The surface this binder covers, on a bacterial transcriptional regulator, runs across beta strands and onto neighbouring loops and helices, mixing aromatic side chains with polar and charged ones. The binder is a nanobody, with three variable loops (CDR1, CDR2 and CDR3) on a supporting framework.

Target sequence: MKTLTVKEEEIMGYFWEKGPLFVKQLLEFYDEPRPHFNTLSTIVRGLEEKGFLHHEVFGNTYQYYAVVSRDDFKKKTLKGVISKYFNNSYLGAVSSLVKEEDISVEELKQLIREVENANK

Starting nanobody: EVQLLESGGGEVQPGGSLRLSCAASGFTLSNQYMSWYRQAPGKQREWVSVIASKGETNYAESVKGRFTISRDNAKNTLYLQMSSLRAEDTAVYYCAKASVIGGEPYYYWGQGTLVTVKP

Co-folded model of the target and the binder:
């Protein structure tokens, strides 16, 4: 199972938004105190081992880039949750959110109207 | 010396298409890791697309499915085919070659080519 920690998701967010990065450049996005270079480098190599990043060799260093898009990651994560906890019932997941008042009936009606208009 | 020269920019209506070119000199583009970036007025330069040395491509979320990066090694030229253009695609587009100089990341940039999508 290819799940990401909170830190790993944060780092993937930089690659999705900024494109290819050297680890030295990734460090520049952190406020002080910044993580140690070796700590970030280890996490980035782990993300590559999990299949989320690939690298290009530039002399003695690597530039990494995402090979799993943010949309693909979001879809896989959502599908995994629905598969595991809702028996693949997408409407069951939506029904649960409505019952818990995370989605109002009014919001759901508006979504239906938006979908119907897009098909017009 | 490494030089990159973008061309193909211009004015286009929403939904239109353009193909940008980046002529490379001072190095052989084949099997090189090459990128496109863009900079809209008042914004920071942002990544658009990359083509890896082995031909694998990737795209910023905002352009995925609409833009295609490619190269022609015989012409030493990188391309960005843009389709379904929108107003937010208005920017100066740059091709870029990443490198390492003195142990530090370094980017060679072209002069840029302006793409304007009329509202």
């Amino acid at each position: 199972m290819k799940t990401l920690t909170v830190k790993e998701e944060e780092i993937m967010g930089y690659f999705w938004e900024k494109g290819p990065l050297f680890v030295k450049q990734l460090l520049e996005f952190y406020d002080e105190p910044r993580p140690h270079f070796n700590t970030l480098s280890t996490i980035v190599r782990g993300l590559e081992e999990k299949g989320f990043l690939h690298h290009e060799v530039f002399g003695n260093t690597y530039q990494y880039y995402a090979v799993v898009s943010r949309d693909d990651f979001k879809k896989k994560t959502l599908k995994g949750v629905i598969s595991k906890y809702f028996n693949n019932s997408y409407l069951g997941a939506v029904s649960s959110l409505v019952k818990e008042e995370d989605i109002s009936v009014e919001e759901l009606k508006q979504l239906i109207r938006e979908v119907e208009n897009a098909n017009k | 010396e490494v030089q990159l020269l973008e061309s193909g920019g211009g004015e286009v209506q929403p939904g239109g298409s353009l193909r940008l070119s980046c002529a490379a000199s001072g190095f052989t583009l084949s099997n090189q890791y090459m990128s496109w970036y863009r900079q809209a007025p008042g914004k920071q330069r942002e990544w658009v697309s990359v083509i890896a040395s082995k031909g694998e491509t990737n795209y910023a979320e905002s352009v995925k499915g609409r833009f295609t990066i490619s190269r022609d090694n015989a012409k030493n030229t990188l391309y960005l085919q843009m389709s379904s253009l929108r107003a937010e695609d208005t920017a100066v587009y740059y091709c870029a070659k990443a490198s390492v100089i003195g142990g530090e990341p370094y980017y060679y940039w072209g002069q840029g080519t302006l793409v304007t999508v009329k509202p």

All structures and binding effects described here are computed predictions, and none is a laboratory measurement. Residues are numbered sequentially along each chain, without an antibody numbering scheme. Each round makes one mutation in the best design so far, initially the starting nanobody, and is judged against that design.

## Round 1: position 53

Q: What does S to F at position 53, in CDR2, do?

A: Predicted binding is reduced. The serine hydrogen-bonds to target E56, with both backbone and side chain involved, while the phenylalanine variant cannot be placed reliably on the target. A bulky ring with no hydroxyl is probably a poor partner for that carboxylate.

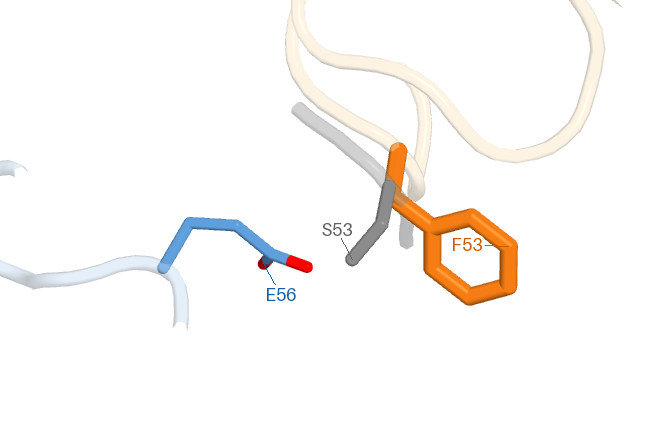
S to F at position 53 near target E56, with the old side chain gray, the new one orange and target residues blue. Here and below, any dashes link polar atoms that lie close in one sampled model; the description keeps to bonds found in a majority of the models.

## Round 2: position 99

Q: How does S to I at position 99, in CDR3, fare?

A: Predicted binding is essentially unchanged, so serine stays. It grazes target F22 and F58, whereas isoleucine grazes only F58. Binder V100 gains packing on target T61, but binder A52 loses its packing on target Y65 and binder K64 its hydrogen bond to target S69. These shifts may offset one another.

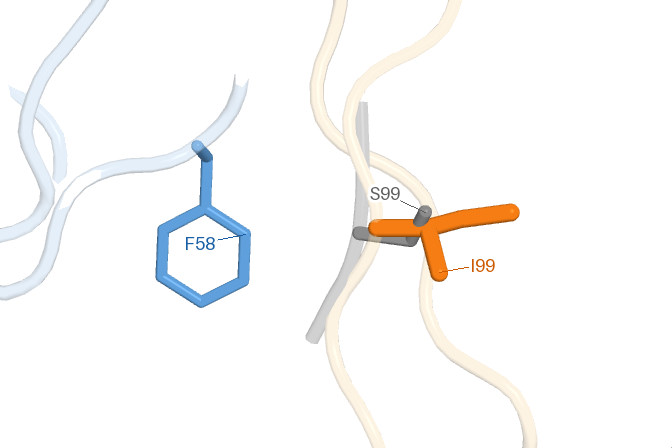
S to I at position 99, with target F58.

## Round 3: position 105

Q: What follows from P to A at position 105, in CDR3?

A: The mutation is predicted to destabilize the complex. Proline rests against target F22 and Q25, and with alanine the binding geometry becomes uncertain. The proline ring both offers a nonpolar surface and restrains the backbone, and either could matter here.

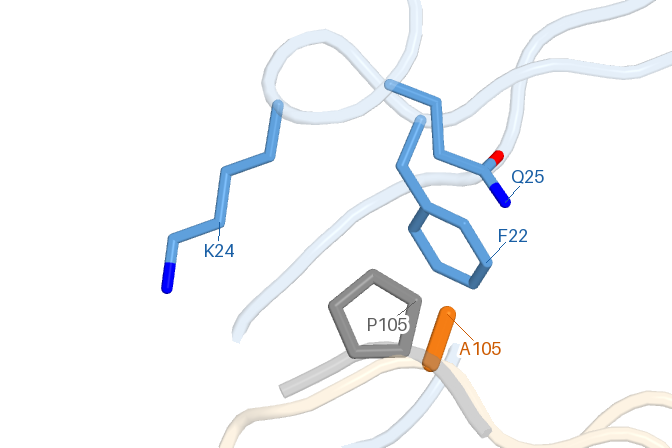
P to A at position 105, with target F22, K24 and Q25.

## Round 4: position 105

Q: And P to V at position 105?

A: This variant underperforms in silico. No dependable arrangement emerges to show whether valine reaches proline's partners, target F22 and Q25. Since valine has as many side-chain carbons as proline, ring shape or stiffness seems to count beyond hydrophobicity alone.

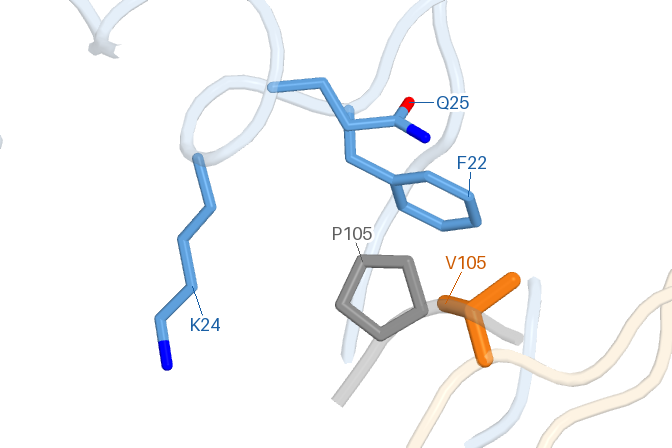
P to V at position 105, with target F22, K24 and Q25.

## Round 5: position 33

Q: What is the effect of Y to R at position 33, in CDR1?

A: Predicted binding is reduced. Tyrosine lies against target P20, E56, F58, Q63 and Y65, while the arginine variant has no well-defined placement. Arginine could in principle pair with target E56, but its charge may be costly to bury among aromatic rings.

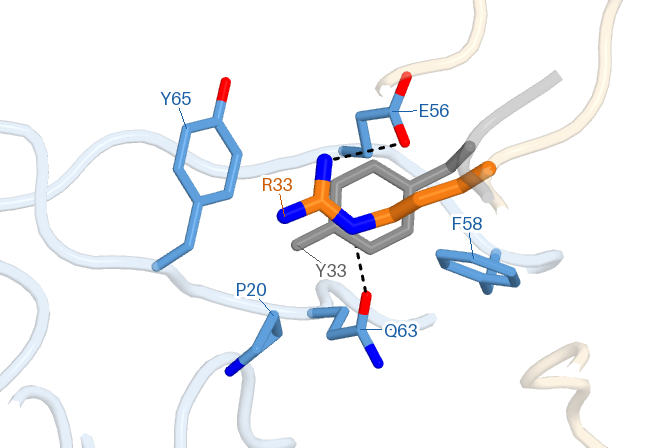
Y to R at position 33, with target P20, E56, F58, Q63 and Y65.

## Round 6: position 52

Q: How does the complex respond to A to G at position 52, in CDR2?

A: Glycine is predicted to destabilize it. Alanine's methyl group touches target Y65, and without it the nanobody's position is uncertain. Glycine may also loosen the loop that presents binder S53 to the target.

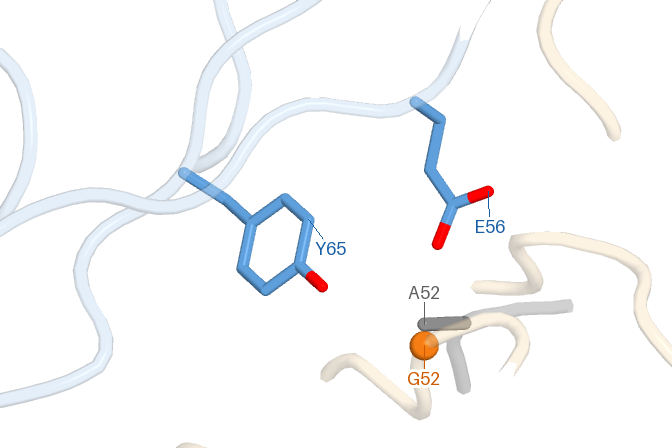
A to G at position 52, with target E56 and Y65.

## Round 7: position 56

Q: What comes of E to A at position 56, in the binder's CDR2?

A: Predicted binding is about unchanged, and glutamate is kept. It hydrogen-bonds to target H54 and Y65 and leans on H54, whereas alanine makes no persistent contact. Binder A52 and E61 also lose their packing on target Y65 and D71, respectively, and binder K64 loses its salt bridge to target D72. The contacts do not explain why these losses cost so little.

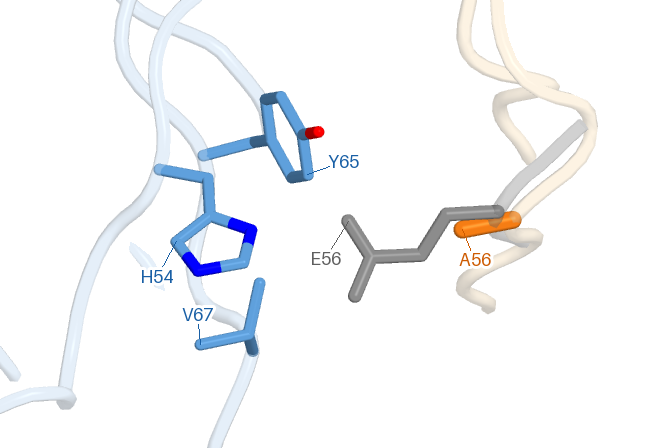
E to A at position 56, with target H54, Y65 and V67.

## Round 8: position 56

Q: What about E to R at position 56?

A: Arginine underperforms in silico. The glutamate's hydrogen bonds to target H54 and Y65 give way to a complex too uncertain to interpret. Because alanine is tolerated, the likelier problem is arginine's bulk or positive charge rather than the missing glutamate.

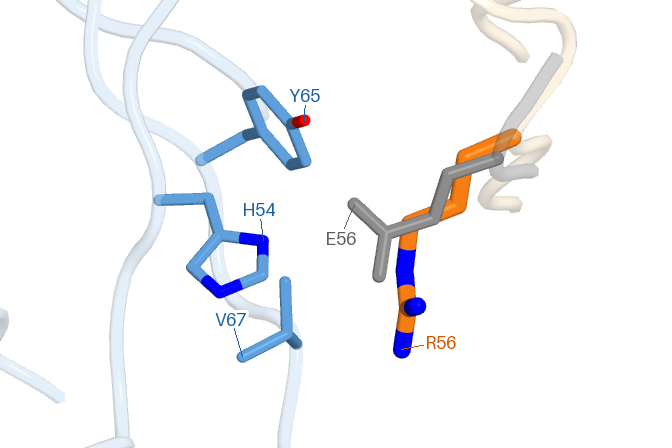
E to R at position 56, with target H54, Y65 and V67.

## Round 9: position 53

Q: How does S to D at position 53 turn out?

A: It is predicted to destabilize the complex. Serine can donate a hydrogen bond to target E56, but aspartate's carboxylate cannot and would probably repel it, though this variant yields no trustworthy geometry to check. Together with the phenylalanine result, this suggests a site suited to a small hydrogen-bond donor.

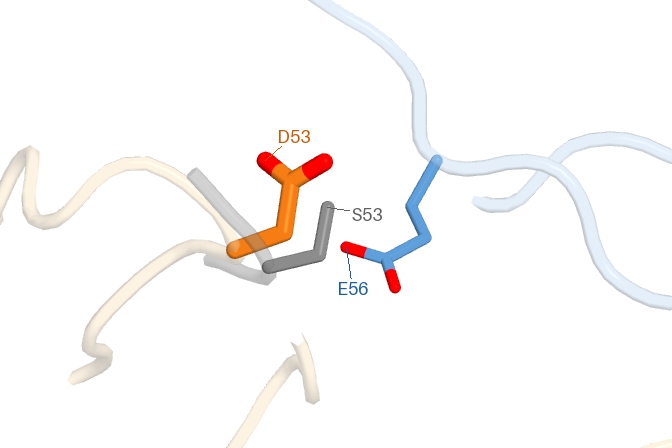
S to D at position 53, with target E56.

## Round 10: position 99

Q: What happens with S to A at position 99?

A: Predicted binding is improved, making this the best design so far. Like serine, alanine only brushes target F22 and F58. Binder V100 gains packing on target T61, but it also does so in round 2 without a net benefit, so the contacts leave the gain unexplained. A small nonpolar residue may simply suit the loop.

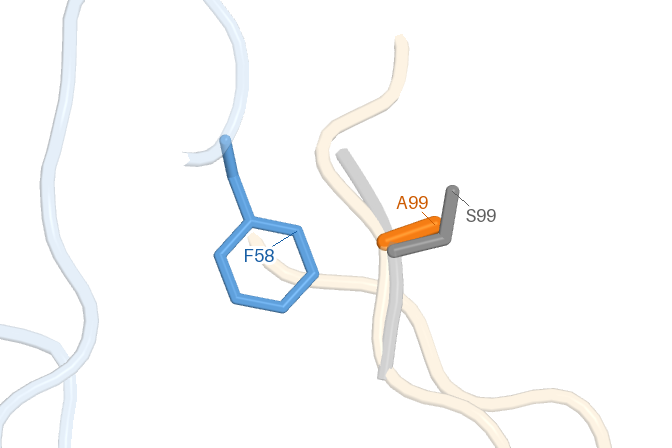
S to A at position 99, with target F58.

## Round 11: position 58

Q: With binder A99 in place, what does N to S at position 58, in CDR2, do?

A: It outperforms the best design so far by a wide margin in silico and is carried forward. Both asparagine and serine hydrogen-bond to the backbone of target A66. Binder E56 now also packs against target Y65, while binder Y33 loses its contact with target P20. The shorter serine may make that hydrogen bond while letting CDR2 settle more comfortably against the strand.

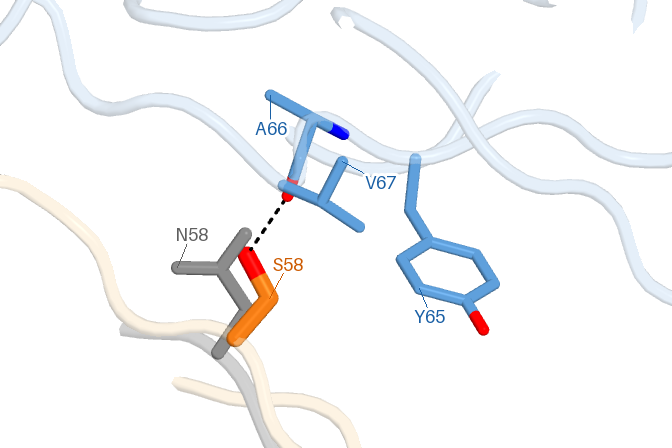
N to S at position 58, with target Y65, A66 and V67.

## Round 12: position 100

Q: How does V to T at position 100, in CDR3, compare?

A: The mutation leaves predicted binding roughly unchanged, so valine remains. Valine contacts target F22 and F58, while threonine, similar in shape but more polar, keeps only F22. This position's contact with target F58 therefore appears dispensable.

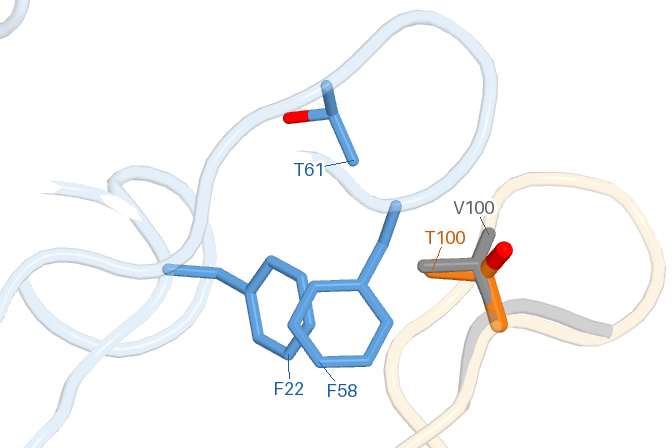
V to T at position 100, with target F22, F58 and T61.

## Round 13: position 33

Q: What results from Y to M at position 33?

A: Methionine is predicted to stabilize the complex and joins A99 and S58 in the binder. It keeps tyrosine's packing on target E56, F58 and Y65, but gives up the packing and hydrogen bond that tyrosine makes with target Q63 at this stage. Binder E56 gains a contact with target V67. A flexible, nonpolar chain may fit the aromatic surface more easily than a rigid ring.

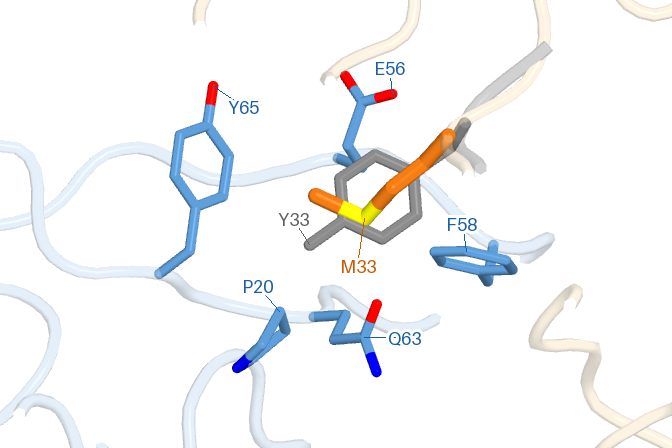
Y to M at position 33, with target P20, E56, F58, Q63 and Y65.

## Round 14: position 33

Q: Where does M to H at position 33 lead?

A: Predicted binding is reduced. Histidine touches target E56, F58 and Y65, as methionine does, and adds a hydrogen bond to target Q63. That bond apparently does not repay the cost of putting a stiffer, more polar group here.

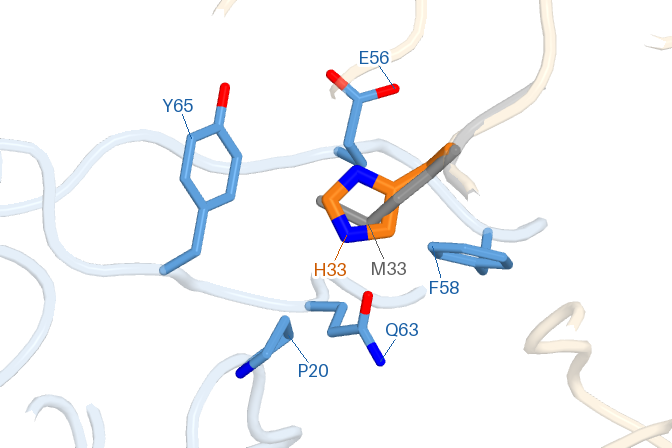
M to H at position 33, with target P20, E56, F58, Q63 and Y65.

## Round 15: position 33

Q: And M to D at position 33?

A: Predicted binding is sharply reduced. Methionine nestles against target E56, F58 and Y65, whereas the aspartate variant finds no convincing fit. A short, negative side chain would plausibly forfeit hydrophobic contact and repel target E56.

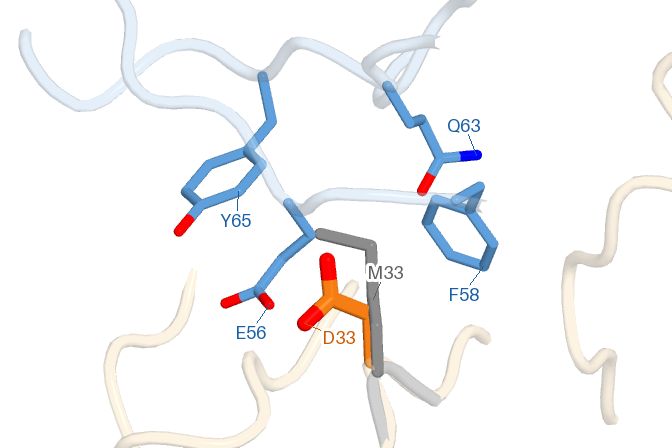
M to D at position 33, with target E56, F58, Q63 and Y65.

## Round 16: position 100

Q: What is the outcome of V to F at position 100?

A: Predicted binding is effectively unchanged, and valine is retained. Phenylalanine keeps valine's contact with target F22 and trades target F58 for T61. As threonine is also tolerated, this position seems to accept a range of sizes and polarities.

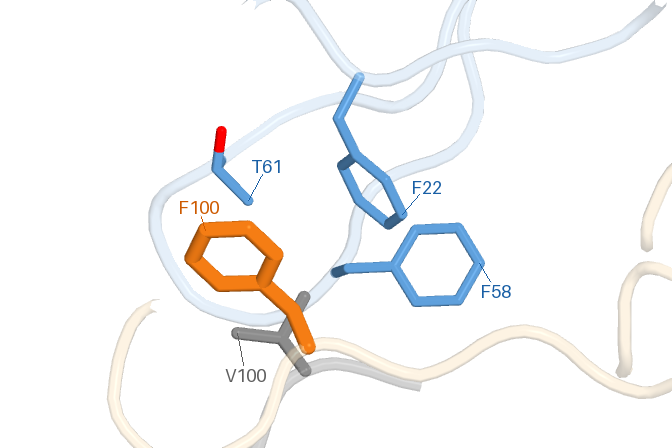
V to F at position 100, with target F22, F58 and T61.

## What this target wants

The best design overall combines S to A at position 99, N to S at position 58 and Y to M at position 33. It far outperforms the starting nanobody in silico, and its interface is predicted with confidence.

Final nanobody: EVQLLESGGGEVQPGGSLRLSCAASGFTLSNQMMSWYRQAPGKQREWVSVIASKGETSYAESVKGRFTISRDNAKNTLYLQMSSLRAEDTAVYYCAKAAVIGGEPYYYWGQGTLVTVKP

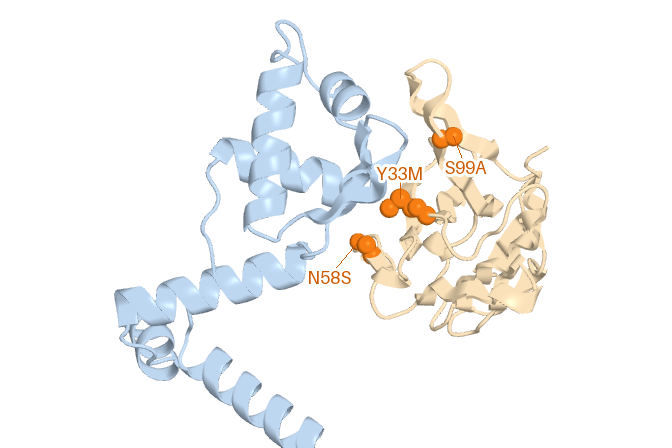
The whole final complex, with the target pale blue, the binder pale orange and the side chains that differ from the start as orange spheres.

The predictions favor a flexible, nonpolar side chain at binder position 33, against target F58 and Y65. In CDR2 they favor small residues: A52 on target Y65, S53 bonded to target E56, and S58 bonded to the backbone of target A66. In CDR3 they favor P105 against target F22 and Q25, and alanine at position 99. Binder position 100 is permissive, and position 56 accepts glutamate or alanine.

Other modelled contacts complete the interface but are untested by mutation. Binder W47 and V50 cover target P20, binder Y107 hydrogen-bonds to target Q25 and Q63, and binder E104 and K64 form salt bridges with target K24 and D72, respectively.

In the binder, the predictions disfavor either charge or histidine at position 33, glycine at 52, phenylalanine or aspartate at 53, arginine at 56, and alanine or valine in place of proline at 105. Overall, they appear to reward a well-fitting side chain more than an added hydrogen bond.